Our starting design is a helical minibinder of 72 residues, and its target is a DUF4168 domain-containing protein from a Flavobacteriales bacterium.

Target sequence: MRKSILTLSFVFVALALTAQDSQVAVRDTPQMTAKAAERTAVVHKTVTLTDAQTAEVNEAYLQVERYHQAIEQRFEGQPAEVKEADMPAQYANMDDHVEKRLATILTPDQLAKWQEANK

Starting binder: SDEELIEALENAKERAKELLENGEVTPEEALEILERAIEKARELSSSEEVRQAYNKLWFELLAFIIDWQKAQ

In silico complex, binder last:
Amino acid sequence: MRKSILTLSFVFVALALTAQDSQVAVRDTPQMTAKAAERTAVVHKTVTLTDAQTAEVNEAYLQVERYHQAIEQRFEGQPAEVKEADMPAQYANMDDHVEKRLATILTPDQLAKWQEANK
Amino acid sequence: SDEELIEALENAKERAKELLENGEVTPEEALEILERAIEKARELSSSEEVRQAYNKLWFELLAFIIDWQKAQ
């Protein structure tokens, strides 16, 4: 009797553990982390970031990798006509977003150096 | 009119954000709300202005959702 009751409770717990939240299928990978770190190092070499700025720039570039993954997922399976019409606009929106984020992190002098380097 | 379509798209984005924040929809459901509105707008207008508007709104909602999820 007690073993049967315990077994049923275990089964209910196992079922509850398999009921997980669904999320947008964006997962950080080591490749994404490495890309963010590489891009951050380029900014640092160009404008000399503080440690606090380095952390913020790295997070900004990691967010860009997440946006990129989600954009690829959106257009997966869509007609080529829609992808060709709309996908370039999404990458342009992503680039604009990260540029605005960098502008909030960098000082005016750093931002001017960064923009000059990227002409 | 294109202005009315753009306003409807803006309202759909804001509604999706509200439902997400209130826990009434998943992130995927929130994006689907706007995607459905975009599909209707695409049927009703072929203008560049409408197309630019819904591409901007879609990215804004995506960025909001990803930032919201990572803040949890």
């Amino acid at each position: 009797m007690r073993k049967s009751i315990l077994t049923l409770s275990f089964v209910f717990v196992a079922l509850a553990l398999t009921a997980q939240d669904s999320q947008v299928a964006v997962r950080d990978t080591p490749q994404m982390t490495a890309k963010a770190a590489e891009r951050t190092a380029v900014v640092h070499k160009t404008v000399t970031l503080t440690d606090a700025q380095t952390a913020e720039v790295n997070e900004a570039y990691l967010q860009v990798e997440r946006y990129h993954q989600a954009i690829e997922q959106r257009f997966e399976g869509q007609p080529a006509e829609v992808k060709e019409a709309d996908m370039p606009a999404q990458y342009a929106n992503m680039d604009d977003h990260v540029e605005k984020r960098l502008a909030t992190i960098l000082t005016p002098d750093q931002l001017a150096k960064w923009q000059e380097a990227n002409k | 009119s294109d202005e009315e379509l753009i306003e409807a798209l803006e309202n759909a984005k804001e509604r999706a954000k509200e439902l997400l924040e209130n826990g009434e929809v998943t992130p995927e459901e929130a994006l689907e709300i706007l995607e459905r509105a975009i599909e209707k707008a695409r049927e009703l207008s072929s203008s560049e202005e409408v197309r630019q508007a819904y591409n901007k709104l879609w990215f804004e909602l995506l960025a909001f959702i990803i930032d919201w999820q990572k803040a949890q």

Every structure and binding outcome here is a computed prediction, with no affinity measurement behind it.

The binder lays its third helix against the target's helices. Along it, W58, F59, L62, A63 and I66 form a hydrophobic stripe, all but W58 touching target Y67. At one end, binder R51 and N55, joined by R42 from the second helix, gather around target D86. The second helix also offers E35 to target R74 and rests P27 and E28 on V24, in a target loop. Each step makes one substitution in the best design so far, the incumbent.

## Step 1: A63V

With A63V, the modelled interface improves. In the third helix, alanine touches only target Y67; valine keeps that contact and also reaches target H97 as the pose shifts. The extra methyl groups probably fill space beside these rings. V63 joins the incumbent.

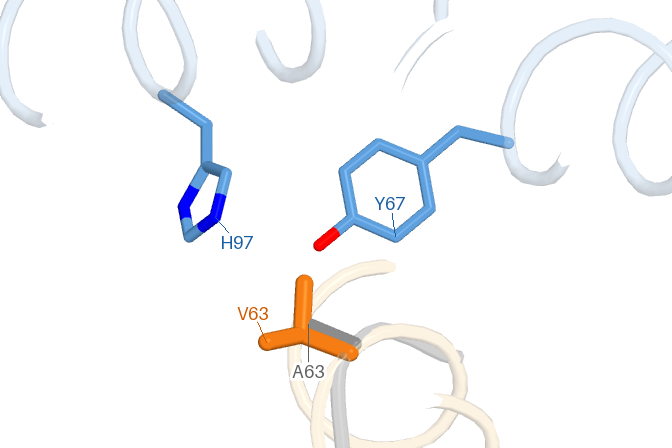
A63V beside target Y67 and H97, with the old binder laid onto the new pose, the old side chain gray, the new one orange and target residues blue. Only one of the repeated predictions is pictured each time, with dashes for its possible hydrogen bonds; the description keeps to bonds found in a majority of the models.

## Step 2: Y54Q

Y54Q is expected to leave affinity about the same. This third-helix tyrosine only grazes target D86, and glutamine finds no lasting partner. In the shifted pose, binder D67 gains a hydrogen bond to target Y67, while binder R42 leaves target V82. The ring seems to contribute little, and the incumbent stands.

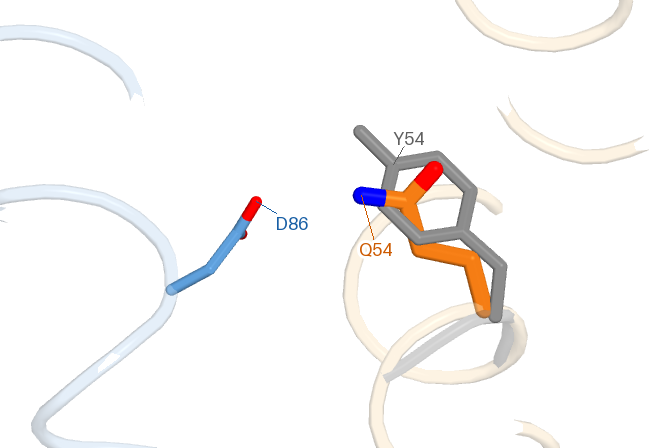
Y54Q near target D86, with the old binder laid onto the new pose.

## Step 3: L62S

L62S is predicted to destabilize the complex. Leucine, in the middle of the stripe, lies against target Y67 and A70, whereas serine holds neither. The pose moves, and binder D67 switches its hydrogen bond from target Q63 to Y67. Lost packing could be responsible, but so could serine's polarity or its weaker preference for helices. We keep leucine.

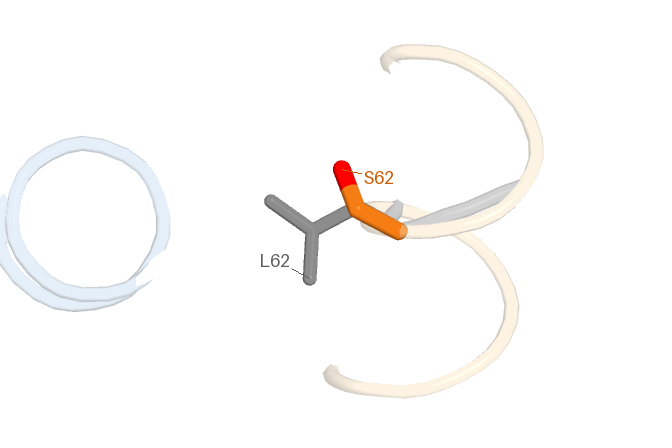
L62S, with the old binder laid onto the new pose and no target residue near enough to draw.

## Step 4: D67N

The modelled interface is essentially unchanged by D67N. Late in the third helix, the amide hydrogen-bonds to target Q63 just as the carboxylate does, suggesting that the charge is dispensable. Elsewhere, binder L31 meets target V24, and binder R51 loses its salt bridge to target D86. The incumbent retains aspartate.

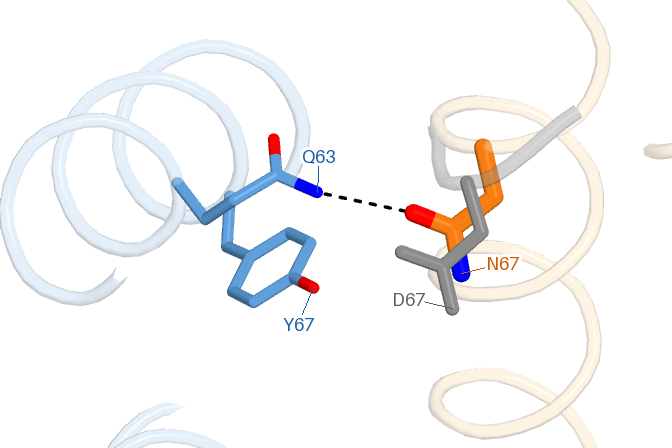
D67N with target Q63 and Y67.

## Step 5: L62G

L62G is expected to reduce affinity sharply. The side chain that covers target Y67 and A70 is gone, and no reliable pose emerges, so we cannot describe new contacts. Glycine's flexibility may unsettle the helix that carries most of the interface. The substitution is dropped.

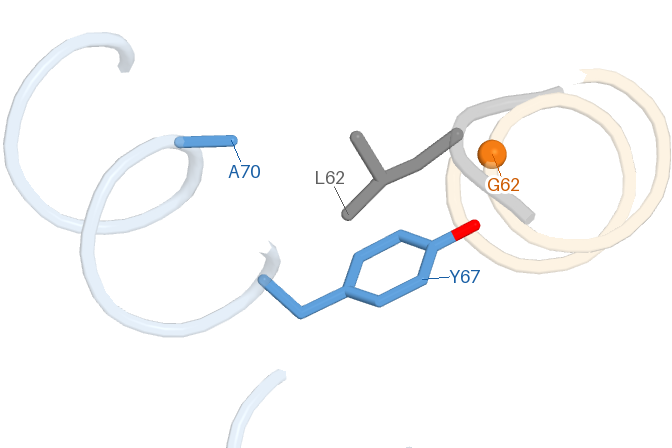
L62G with target Y67 and A70.

## Step 6: L62A

For L62A, predicted stability stays about level, and the incumbent stays too. Alanine also gives up target Y67 and A70, but as the pose adjusts, binder L31 touches target V24, and binder N55 and D67 hydrogen-bond to target R74 and Y67, respectively.

Lost packing alone, then, cannot explain the serine and glycine results. Leucine and alanine both favor helices, serine less so and glycine least, so helix support is a plausible common thread.

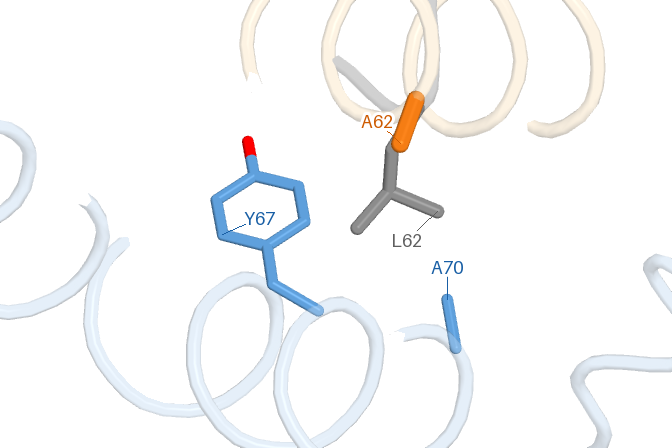
L62A with target Y67 and A70.

## Step 7: L44Q

L44Q makes no appreciable difference to expected affinity. Neither side chain at this second-helix position keeps contact with the target. Although the pose shifts, the added polarity seems to have nothing to act on across the interface, and we stay with leucine.

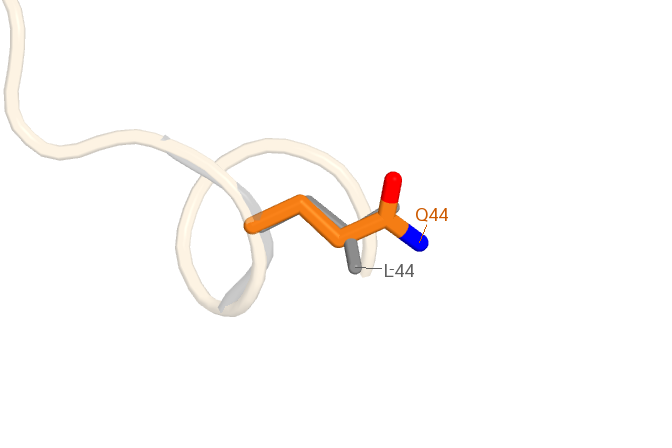
L44Q, with the old binder laid onto the new pose and no target residue within drawing range.

## Step 8: A8I

After A8I, the modelled interface is about as good as before. We are now in the first helix, where neither alanine nor isoleucine engages the target. The pose moves, but the added hydrophobic bulk finds no partner and is not carried forward.

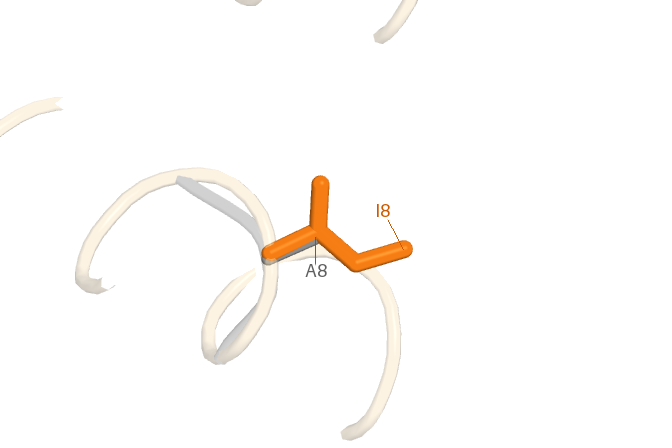
A8I, with the old binder laid onto the new pose and no target residue close enough to show.

## Step 9: I66F

I66F is predicted to stabilize the complex. Near the end of the third helix, isoleucine contacts target R66 and Y67; phenylalanine keeps both and adds target Q63 and the loop residue V26. Its broad ring probably covers more of this surface.

The polar contacts rearrange too. Binder N55 trades hydrogen bonding with target Q90 for packing against it and gains a bond to target R74, while binder D67 releases target Q63. The incumbent now carries V63 and F66.

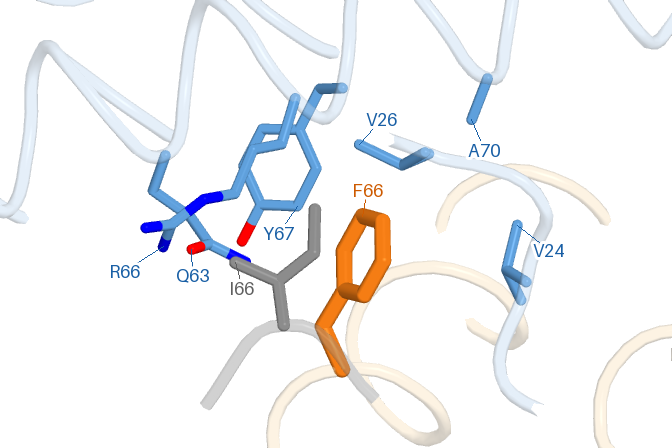
I66F among target V24, V26, Q63, R66, Y67 and A70.

## Step 10: E32D

Expected affinity holds steady with E32D. Neither acid has a persistent target contact from this spot in the second helix, so shortening the side chain apparently costs nothing. Binder F66 picks up target V24, but without a clear benefit, and E32 remains.

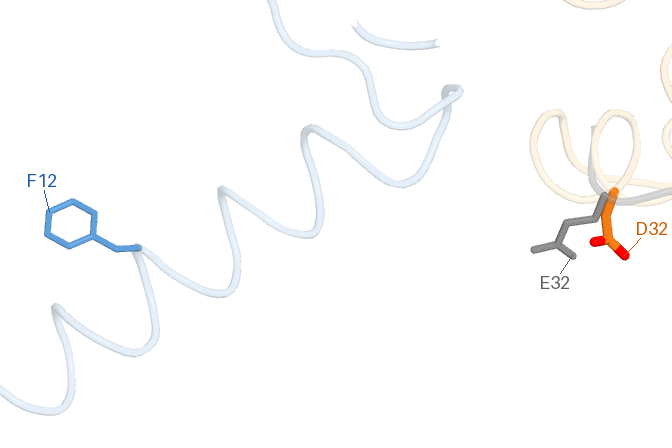
E32D with target F12.

## Step 11: F59W

F59W is predicted to be roughly neutral for the complex. Within the stripe, tryptophan meets the same target residues as phenylalanine: Y67, N93, M94 and H97. The pose shifts, with binder N55 regaining hydrogen bonds to target Q90 and losing the one to R74. The larger ring seems to fit without reaching anything new, so the incumbent keeps F59.

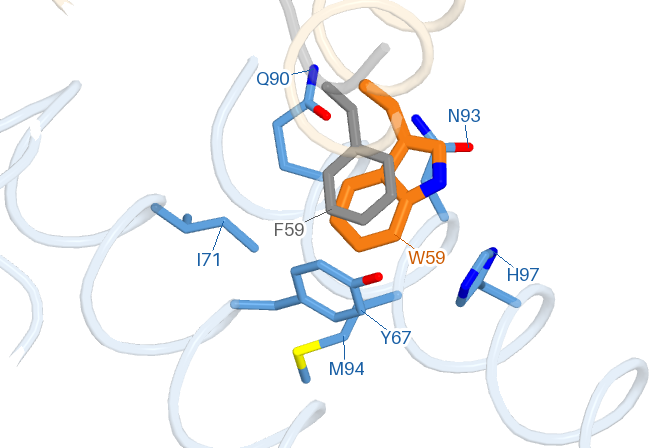
F59W surrounded by target Y67, I71, Q90, N93, M94 and H97.

## Step 12: E28D

E28D is expected to enhance affinity. Early in the second helix, glutamate simply leans on target V24. Aspartate instead sits against target S22, hydrogen-bonding to it and to the backbone of target Q23. The charge is the same, so the shorter reach probably places the carboxylate better for this loop.

In the new pose, binder L31 settles on target Q23 and binder N55 recovers its bonds to target Q90, though binder F66 leaves target V26. D28 enters the incumbent.

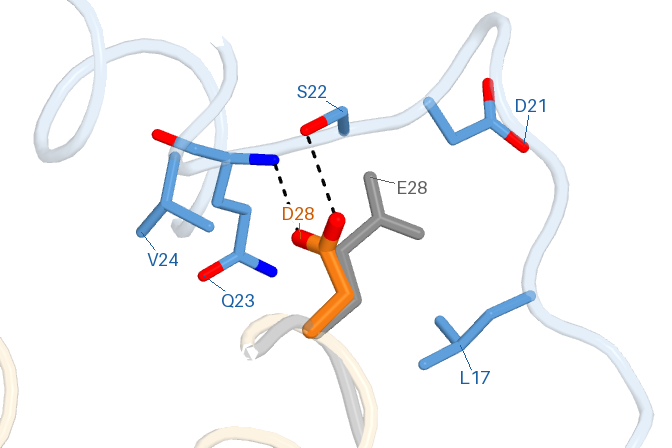
E28D with target L17, D21, S22, Q23 and V24, the old binder laid onto the new pose.

## Step 13: Q69A

The modelled interface deteriorates with Q69A. Near the binder's C-terminus, glutamine only brushes target V24, and alanine has no stable contact, which hardly explains the result. The cost may be indirect: the pose shifts and binder D28 and L31 lose their hold on target Q23, despite new packing by binder N55 and F59 on the target helices. We retain Q69.

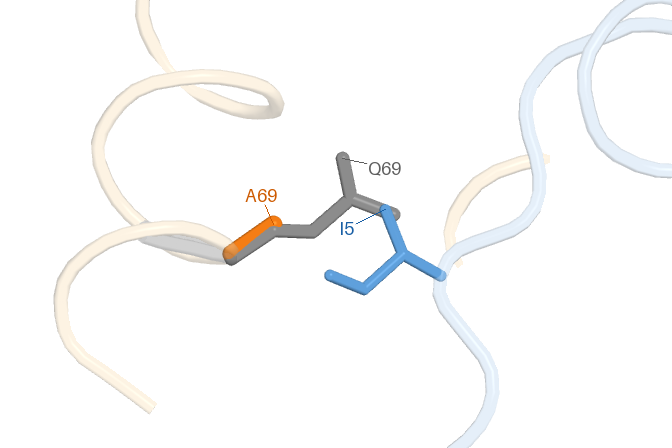
Q69A with target I5, the old binder laid onto the new pose.

## Step 14: N55W

N55W is predicted to destabilize the complex severely. From the third helix, the asparagine side chain hydrogen-bonds to target R74, D86 and Q90. Of those bonds, tryptophan keeps only the one to D86, while packing against target F75, D86 and Q90. The pose shifts, and binder D28 loses target S22 and Q23. A bulky ring seems a poor replacement for a compact amide that both donates and accepts hydrogen bonds. The incumbent is unchanged.

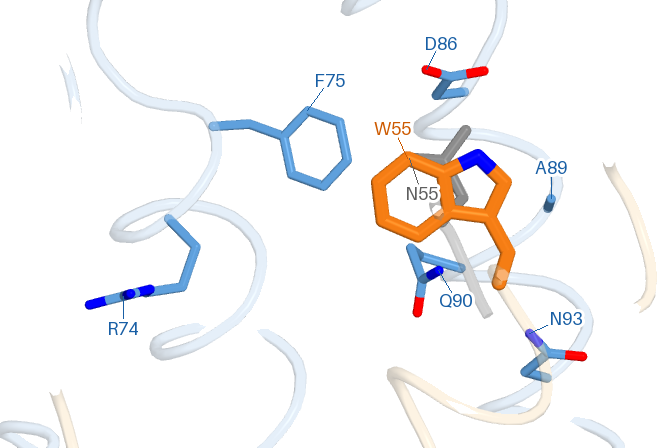
N55W among target R74, F75, D86, A89, Q90 and N93.

## Step 15: L31H

With L31H, the modelled interface deteriorates markedly. Leucine, about a turn from binder D28, rests on target Q23, while histidine makes only glancing contact with target V24. The pose changes and D28 again loses the loop. The more polar, rigid ring may be unable to support that arrangement, and leucine stays.

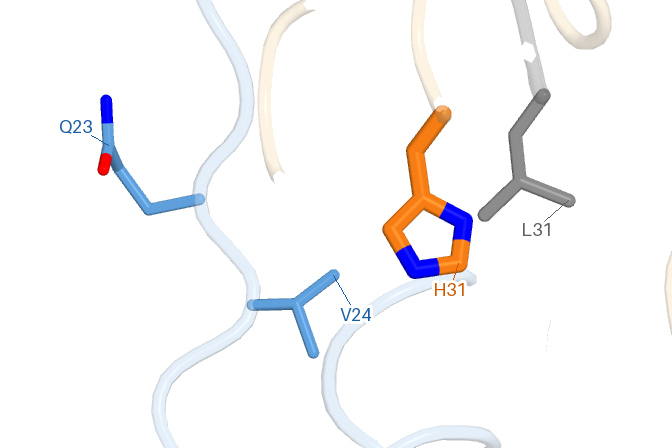
L31H beside target Q23 and V24.

## Step 16: N55S

N55S is expected to reduce affinity. Serine preserves packing on target A89 and the backbone bonds to target Q90 and N93, but loses the side-chain bonds to target R74, D86 and Q90, probably because it is too short. In the shifted pose, binder Y54 bonds to target D86, while binder D28, L31 and I65 lose loop contacts. With both a larger and a smaller replacement faring worse, we keep asparagine.

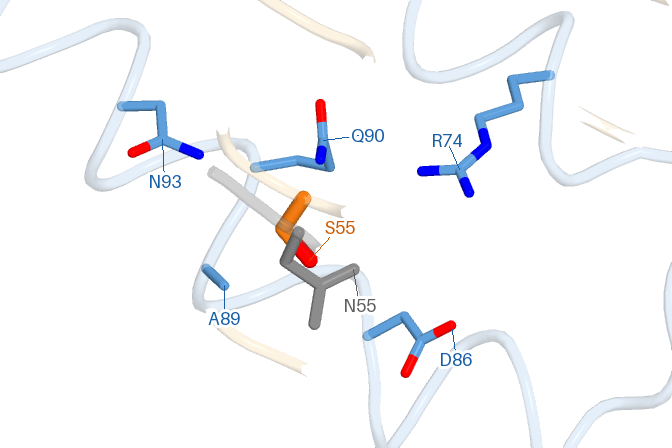
N55S with target R74, D86, A89, Q90 and N93.

## What the target asks for

The best design overall combines A63V, I66F and E28D. It is predicted to bind far better than the start, and its interface is modelled with confidence.

Final binder: SDEELIEALENAKERAKELLENGEVTPDEALEILERAIEKARELSSSEEVRQAYNKLWFELLVFIFDWQKAQ

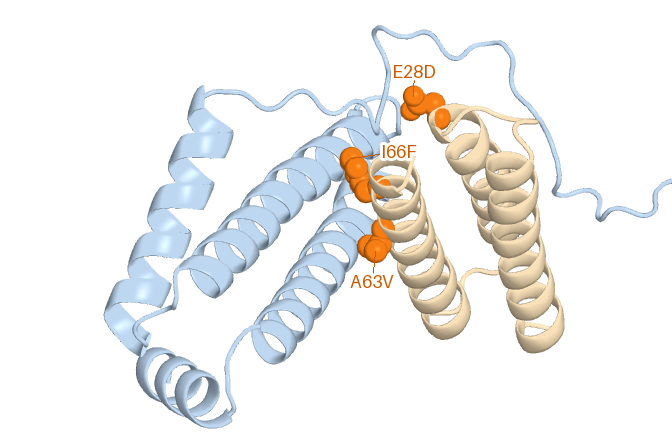
The whole final complex, with the target pale blue, the binder pale orange and side chains that differ from the start as orange spheres.

The predictions favor a hydrophobic third-helix face around target Y67. On the binder, that means an aromatic ring at 59, valine over alanine at 63 and phenylalanine over isoleucine at 66. Position 62 accepts leucine or alanine, but serine and especially glycine are disfavored.

Around target R74, D86 and Q90, they favor asparagine at binder position 55 over tryptophan or serine. Binder W58 packs nearby, and binder E35, R42, R51 and K70 form salt bridges, although no step tests these residues.

At the target loop containing S22 and Q23, the predictions favor a short acid at binder position 28, leucine rather than histidine at 31, and glutamine rather than alanine at 69. Changes that loosen this loop contact look best avoided, and the substitutions tried away from the interface bring no predicted gain.